Substitutions in a minibinder against acyl carrier protein

The target is acyl carrier protein from Mycobacteriaceae.

Target sequence: MKPSTPEAVSAALTEILRDDMNVDVRRVTPESRLIDDVGLDSVAFAVGMVAIEDKLGVALSEEDLLSCDTVGDLEAAILIKVPAAQANS

Starting binder sequence: SRRRRRKREIRRHLRSAVELLREAKRRVGGDREAARELRRRLFRDLQALQRRDPENFREELEEFRRRVFN

Structure prediction before any mutation:
């Protein structure tokens, strides 16, 4: 069984931004800053946190989430928390 | 700096907003589509509330929670 790939994480996050937060994702890139460029506030961060858990099964802490500056940072943080490939030994 | 101040402001309200959203999710009993629709509705309503009256947002969050869940 394979965990989420970087492409799958990116697609899921884009879907969350678009569908749950009504963000215009056409201008969003990995370099987009979550607060300054995308414009996320506390409610948006809260929605993102719950939606990521629901959609990807990843529970980010508040500290993890607020340490991310860009969309790319958030994608990387999600990838780190996705259960490692469960290298079944 | 301005970015650090904004992060502190976001952190101040984040936990309360997460608690409300998690409670809403529990009430829909694991129905993912219902949870997504509720998240979208709450996002718009809560964001408008925060932007309109940021100084009282925490108290408004509590009142909103009672209205939605009672």
């Amino acid at each position: 069984m394979k965990p989420s790939t970087p492409e799958a994480v990116s697609a899921a996050l884009t879907e969350i931004l678009r569908d749950d937060m009504n963000v215009d994702v056409r201008r969003v890139t990995p370099e987009s800053r979550l607060i300054d460029d995308v414009g996320l506030d506390s409610v948006a961060f809260a929605v993102g946190m719950v939606a990521i858990e629901d959609k990807l099964g990843v529970a980010l802490s508040e500290e993890d989430l607020l340490s991310c500056d860009t969309v790319g940072d958030l994608e990387a943080a999600i990838l780190i928390k996705v259960p490692a490939a469960q290298a079944n030994s | 700096s301005r970015r650090r101040r904004r992060k502190r402001e976001i952190r101040r309200h984040l936990r309360s907003a997460v608690e409300l959203l998690r409670e809403a999710k529990r009430r829909v009993g694991g129905d993912r589509e219902a949870a997504r629709e509720l998240r979208r509705r709450l996002f718009r309503d809560l964001q408008a509330l925060q932007r309109r009256d940021p100084e009282n947002f925490r108290e408004e969050l509590e009142e909103f929670r009672r209205r939605v869940f009672n």

Every structure and change in binding described here is computed, not measured.

1. In the starting binder, the first parent, Lys7 touches target Ile35 and the Leu66 backbone, Val18 meets target Ala46 and Met49, and Gln47 hydrogen-bonds to target Asp41. Is K7F/V18R/Q47I an upgrade?

Prediction: No, a large downgrade. Arg18 forms a salt bridge with target Glu53 and Phe7 rests on target Ile35 and Leu66, but the hydrogen bonds from positions 7 and 47 disappear. Their loss may outweigh the gains.

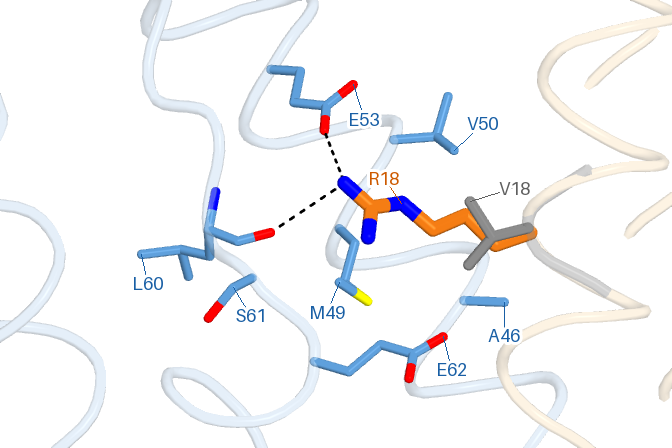
V18R near target Ala46, Met49 and Glu53, with the old side chain gray, the new one orange and target residues blue. The close-ups each come from a single predicted structure, whose polar contacts are dashed; a bond that most other predictions lack is treated as absent in the text.

2. Binder Val18 touches target Ala46 and Met49, Phe43 covers target Met21, Val43, Ala44 and Val47, and Leu46 meets target Val43. Will the target be bound less tightly after V18A/F43L/L46F?

Prediction: Yes, less tightly. Leu43 and Phe46 keep the same partners, while Ala18 hardly reaches the target. Lost hydrophobic packing at position 18 is a plausible cause, though not an isolated one.

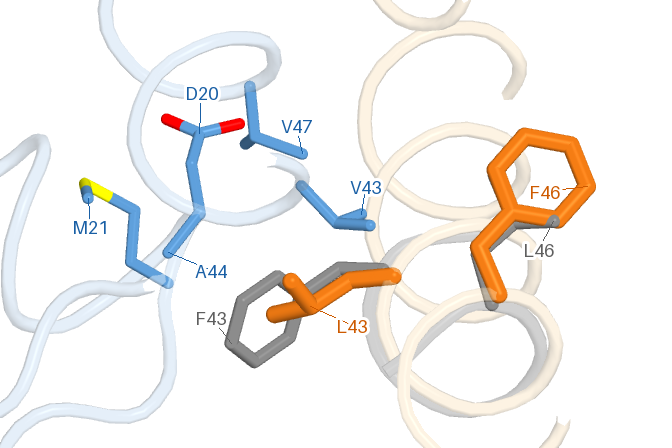
F43L and L46F beside target Met21, Val43, Ala44 and Val47.

3. Binder Arg11 lies against target Leu66, while Gln47 and Gln50 hydrogen-bond to target Asp41 and Ser42, respectively. Would you keep the R11V/Q47Y/Q50H mutant or drop it?

Prediction: Drop it; modelled binding suffers badly. The binder cannot be placed reliably, so its new contacts are unknown. Rigid rings may be poor replacements for flexible, hydrogen-bonding glutamines.

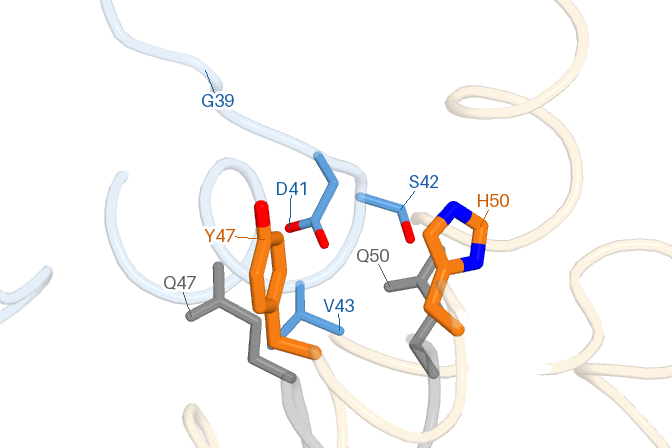
Q47Y and Q50H near target Asp41, Ser42 and Val43.

4. Binder Arg3 pairs with target Asp36 beside target Arg33, Leu14 contacts target Phe45, Ala46, Glu62 and Leu66, and Leu46 touches target Val43. Will R3K/L14I/L46Y let the binder engage the target more strongly?

Prediction: No, far less strongly. Lys3 makes no lasting contact, Ile14 trades target Ala46 for Ser42, and Tyr46 stays on target Val43. The altered shapes at 14 and 46 may fit this largely nonpolar surface less well than leucine.

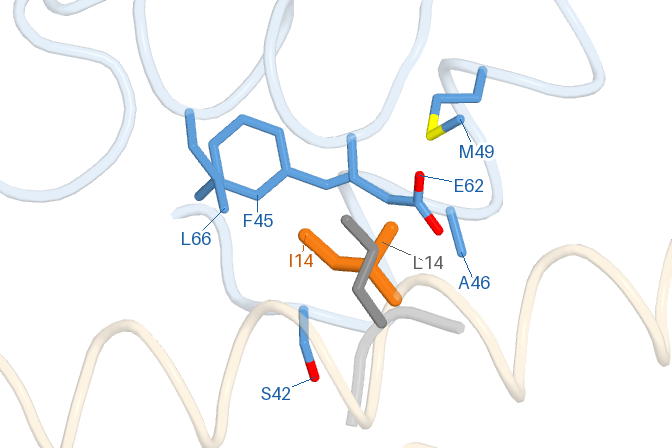
L14I among target Ser42, Phe45, Ala46, Glu62 and Leu66.

5. Binder Leu14 sits against the patch around target Phe45, Ala17 grazes target Ala46, and Gln47 bonds to target Asp41. Is L14W/A17N/Q47Y an upgrade?

Prediction: No, a steep downgrade. No dependable bound structure emerges to explain it. Tryptophan could crowd the space that leucine fills, and tyrosine could forfeit the glutamine's hydrogen bond.

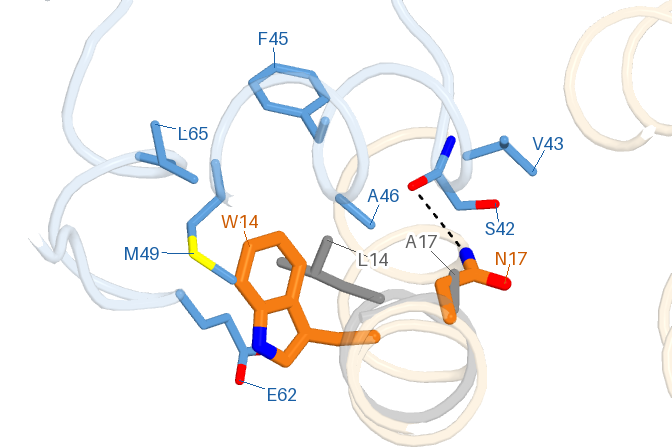
L14W and A17N near target Ser42, Phe45, Ala46 and Met49.

6. Binder Lys7 touches target Ile35 and bonds to the Leu66 backbone, while Phe43 covers target Met21, Val43, Ala44 and Val47. Will the target be bound less tightly after K7L/F43R?

Prediction: No, about equally tightly, so the parent stays. Leu7 retains only target Ile35. Arg43 keeps most of the ring's partners and hydrogen-bonds to the backbone of target Asp20. Its long aliphatic stem probably stands in for the ring.

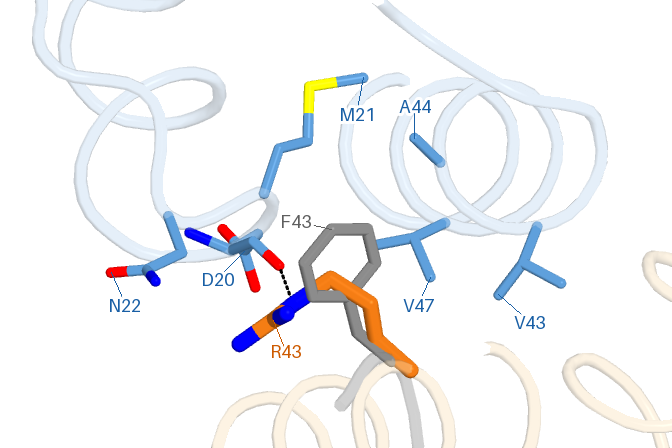
F43R beside target Asp20, Met21, Val43 and Val47.

7. Binder Arg3 and Arg15 form salt bridges with target Asp36 and Glu62, respectively, and Phe43 occupies the patch around target Met21. Would you keep the R3F/R15H/F43Y mutant or drop it?

Prediction: Either way; computed binding hardly shifts, and the parent is retained. Phe3 only brushes target Asp36, His15 hydrogen-bonds to target Glu62, and Tyr43 preserves the ring's contacts. Relief of repulsion between binder Arg3 and target Arg33 may offset the lost bridges.

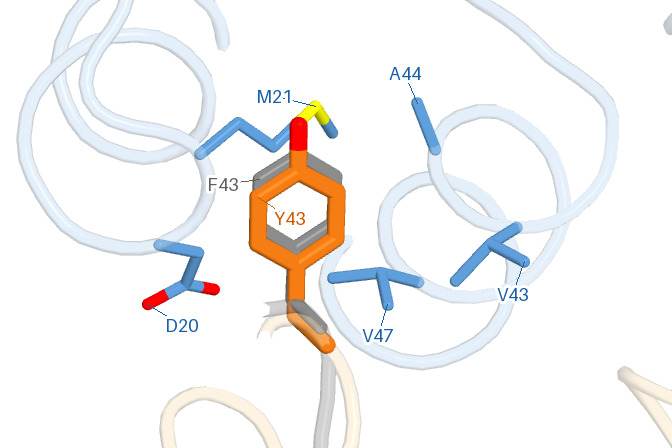
F43Y beside target Met21, Val43, Ala44 and Val47.

8. Binder Ile10 nestles among target Ile35, Asp41, Ser42 and Phe45, while Phe43 and Leu46 share target Val43. Will I10T/F43I/L46F let the binder engage the target more strongly?

Prediction: No, much less strongly. The modelled complex is too uncertain to yield contacts. A smaller, polar threonine may underfill the isoleucine's site, although either accompanying substitution could contribute.

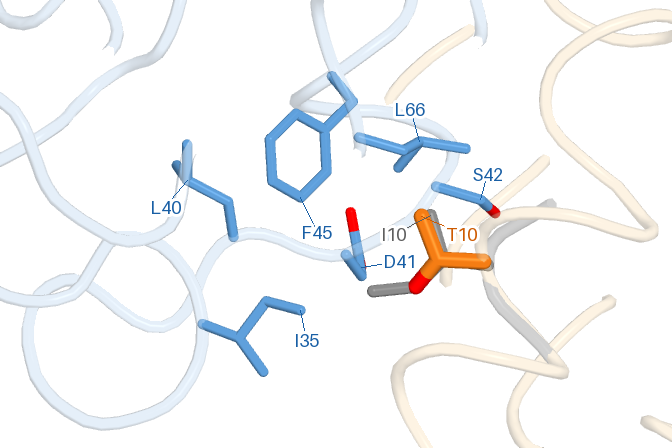
I10T among target Ile35, Asp41, Ser42 and Phe45.

9. Binder Arg6 leans on target Ile35, and Gln47 and Gln50 bond to target Asp41 and Ser42. Is R6M/Q47M/Q50E an upgrade?

Prediction: No, a major downgrade. Met6 keeps its contact, but Met47 touches target Asp41 without a hydrogen bond. Glu50 still bonds to target Ser42, yet brings negative charge close to Asp41. That target carboxylate thus loses a donor and gains a repelling neighbor, which probably hurts.

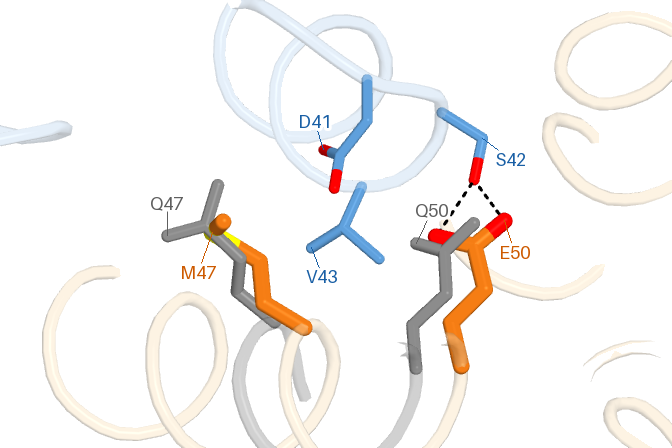
Q47M and Q50E near target Asp41, Ser42 and Val43.

10. Binder Ala35 skims target Asp54, Phe43 spans target Met21, Val43, Ala44 and Val47, and Leu46 meets target Val43. Will the target be bound less tightly after A35N/F43I/L46V?

Prediction: Yes, far less tightly. Asn35 has no stable partner, Ile43 reaches only target Met21 and Val47, and Val46 remains on target Val43. The two smaller, beta-branched side chains may cover this patch poorly, and they are also less favorable in a helix than leucine.

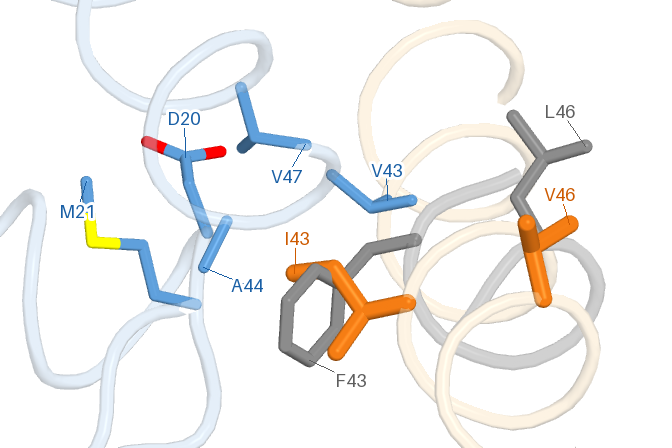
F43I and L46V beside target Met21, Val43, Ala44 and Val47.

11. Binder Arg11 touches target Leu66, Phe43 covers the patch around target Met21, and Arg51 just reaches target Asp41. Would you keep the R11L/F43E/R51S mutant or drop it?

Prediction: Drop it; binding is expected to suffer greatly. Leu11 adds target Phe45 and Leu65, but Ser51 is disengaged and Glu43 holds only target Val47. A carboxylate probably suits this nonpolar patch near target Asp20 badly, whereas arginine's positive charge is tolerated in mutant 6.

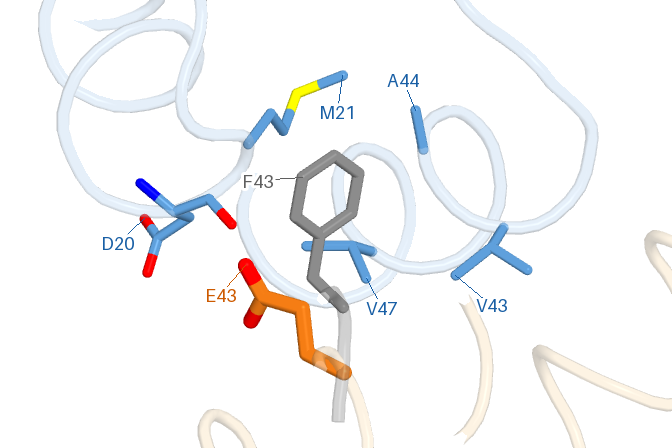
F43E near target Asp20, Met21, Val43 and Val47.

12. Binder Arg6 rests on target Ile35, Arg32 grazes target Asp54, and Arg40 bonds to the backbone of target Asp19. Will R6Y/R32E/R40E let the binder engage the target more strongly?

Prediction: No, far less strongly. Tyr6 keeps target Ile35, but neither glutamate finds a partner, and binder Arg39 slips off target Val50 and Ala51. Reversing two charges opposite an acidic surface is the likeliest explanation.

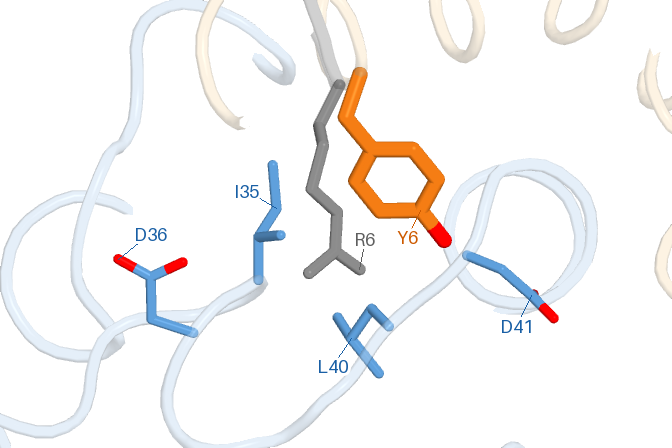
R6Y near target Ile35, Asp36, Leu40 and Asp41.

13. Binder His13 brushes target Ser42, and Gln50 bonds to it. Binder Arg39 bridges target Asp20 and Asp54 while lying across Val50 and Ala51. Is H13Q/R39L/Q50M an upgrade?

Prediction: No, a severe downgrade. The binder shifts position. Gln13 now bonds to target Ser42 and Met50 touches target Val43, but Leu39 scarcely meets the target and Arg40 releases target Asp19. Losing both salt bridges from position 39 plausibly unmoors the second helix.

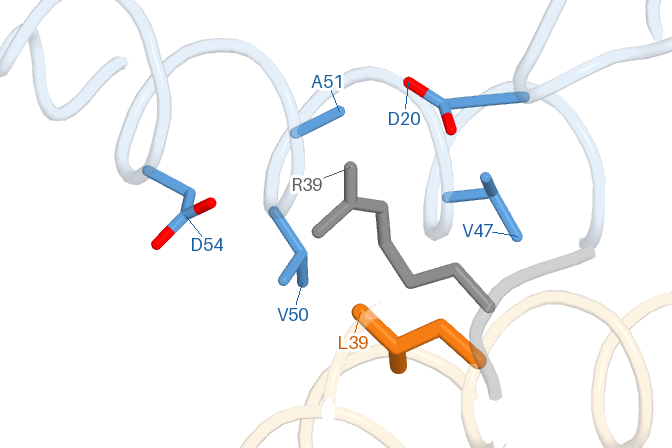
R39L near target Asp20, Val50, Ala51 and Asp54.

14. Binder Arg6 touches target Ile35, Leu21 sits on target Ala46, Val47 and Val50, and Lys25 pairs with target Asp54. Will the target be bound less tightly after R6V/L21R/K25R?

Prediction: Yes, much less tightly. There is no trustworthy arrangement of the complex to inspect. Burying the charge of Arg21 against nonpolar side chains is a reasonable suspect.

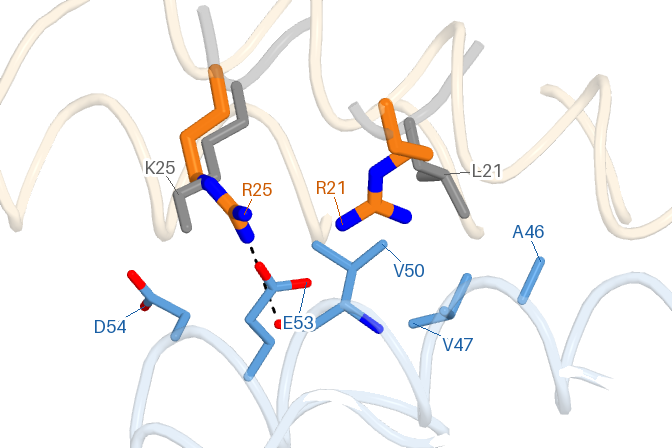
L21R and K25R near target Ala46, Val47, Val50, Glu53 and Asp54.

15. Binder Arg3 pairs with target Asp36 but lies near the like-charged target Arg33, and Leu21 touches target Ala46, Val47 and Val50. Would you keep the R3H/L21F mutant or drop it?

Prediction: Keep it; modelled binding improves, and this becomes the parent. His3 hydrogen-bonds to target Asp36 and touches Ile35, without the repulsion. Phe21 keeps leucine's partners and adds target Val43, while binder Arg39 gains target Val47. Broader hydrophobic coverage and reduced charge conflict may both help.

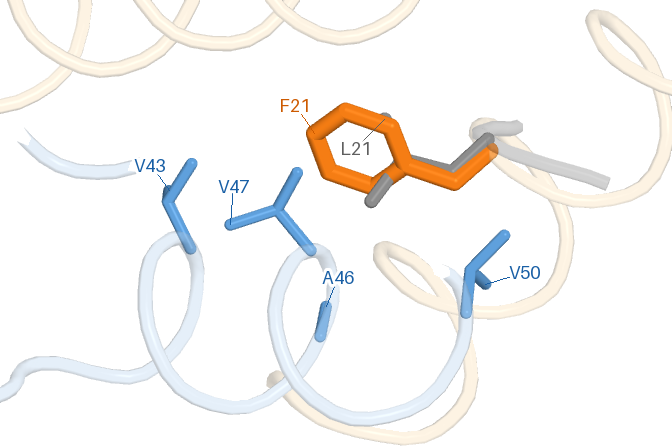
L21F against target Val43, Ala46, Val47 and Val50.

16. In the new parent, Ala17 skims target Ser42 and Ala46, Lys25 pairs with target Asp54, and Phe43 covers target Met21, Val43, Ala44 and Val47. Will A17L/K25R/F43L let the binder engage the target more strongly?

Prediction: Yes, more strongly, and all three substitutions carry forward. Leu17 settles on target Ser42 and Val43, Arg25 bridges both target Glu53 and Asp54, and Leu43 gives up target Val47. The filled gap and extra bridge seem the likelier gains, since F43L also appears in mutant 2, which is predicted to bind worse.

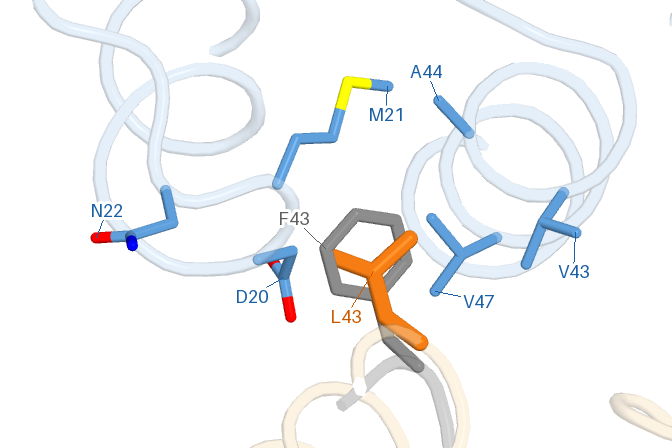
F43L beside target Met21, Val43, Ala44 and Val47.

17. In this parent, Lys7 touches target Ile35 and Leu66 and bonds to the latter's backbone, while Arg40 bonds to the backbone of target Asp19. Is K7L/R40K an upgrade?

Prediction: No, more of a sidegrade, so the parent stays. Leu7 preserves the packing without the hydrogen bond, and Lys40 only grazes target Asp19. Neither backbone bond appears essential, perhaps because water can replace them.

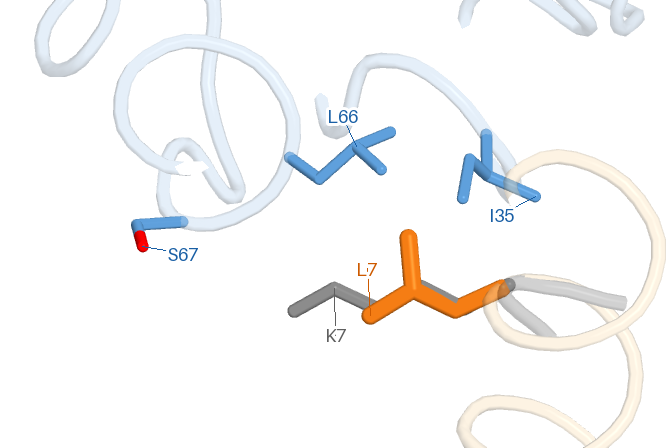
K7L near target Ile35, Leu66 and Ser67.

18. Binder Arg36 lightly contacts target Asp19 and Asp20, Arg40 bonds to the target's Asp19 backbone, and Glu63, on the binder's third helix, has no regular target partner. Will the target be bound less tightly after R36A/R40K/E63A?

Prediction: No, more tightly, and the mutant is kept. Neither alanine engages the target, and Lys40 hardly reaches target Asp19. Binder Arg32 gains a hydrogen bond to the backbone of target Asp54, but Arg39 nears the like-charged target Lys55 and Leu43 loses target Ala44. These contacts do not clearly explain the improvement.

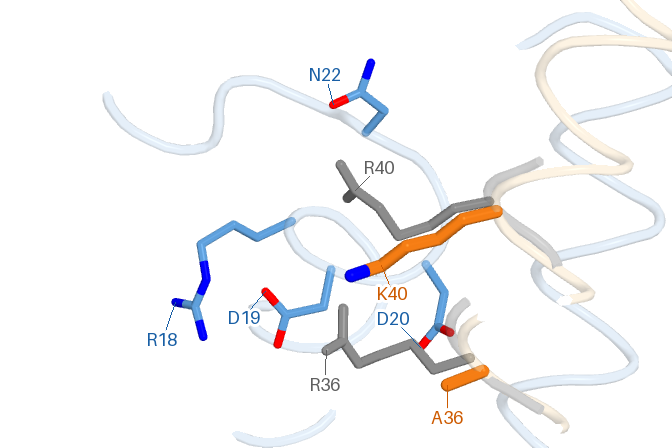
R40K and R36A near target Arg18, Asp19, Asp20 and Asn22.

Mutant 18 is the best design overall and is predicted to bind far better than the start. It carries R3H, A17L, L21F, K25R, R36A, R40K, F43L and E63A.

Final binder sequence: SRHRRRKREIRRHLRSLVELFREARRRVGGDREAAAELRKRLLRDLQALQRRDPENFREELEAFRRRVFN

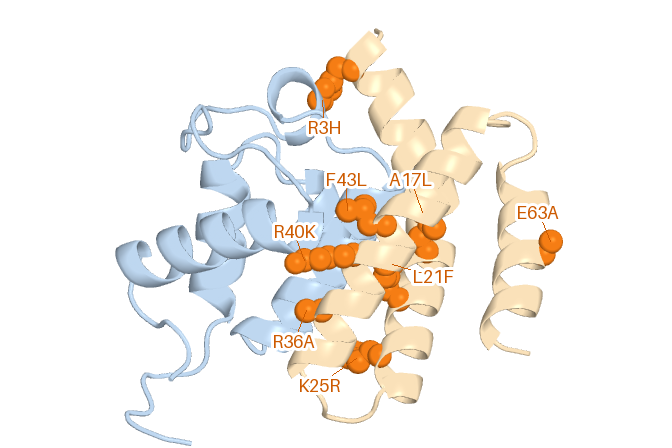
The whole final complex, with the target pale blue, the binder pale orange and side chains that differ from the start as orange spheres.

Against this target, the predictions favor a hydrophobic stripe on the binder's first helix: Ile10, Leu14, Leu17, Val18 and Phe21, laid along the target helix from Ser42 to Val50. Binder Leu43 and Leu46 extend that cover around target Val43. Position 43 also appears to accept aromatic rings or arginine, whereas mutants with isoleucine or glutamate there fare badly.

Around this core, the predictions favor positive side chains facing target acids: binder Arg15 at Glu62, Arg22 and Arg25 at Glu53 and Asp54, and Arg39 between Asp20 and Asp54. They also favor neutral hydrogen-bonding groups, with binder Gln47 and Gln50 at target Asp41 and Ser42, and binder His3 at target Asp36. Binder positions 7 and 36 look more forgiving.

The predictions argue against acidic residues facing the target's aspartates, polar or charged residues at binder positions 10, 18 and 21, reshaping Leu14 or Leu46, and replacing Arg39 or the two glutamines. Because every mutant combines substitutions, these preferences are inferences about individual positions.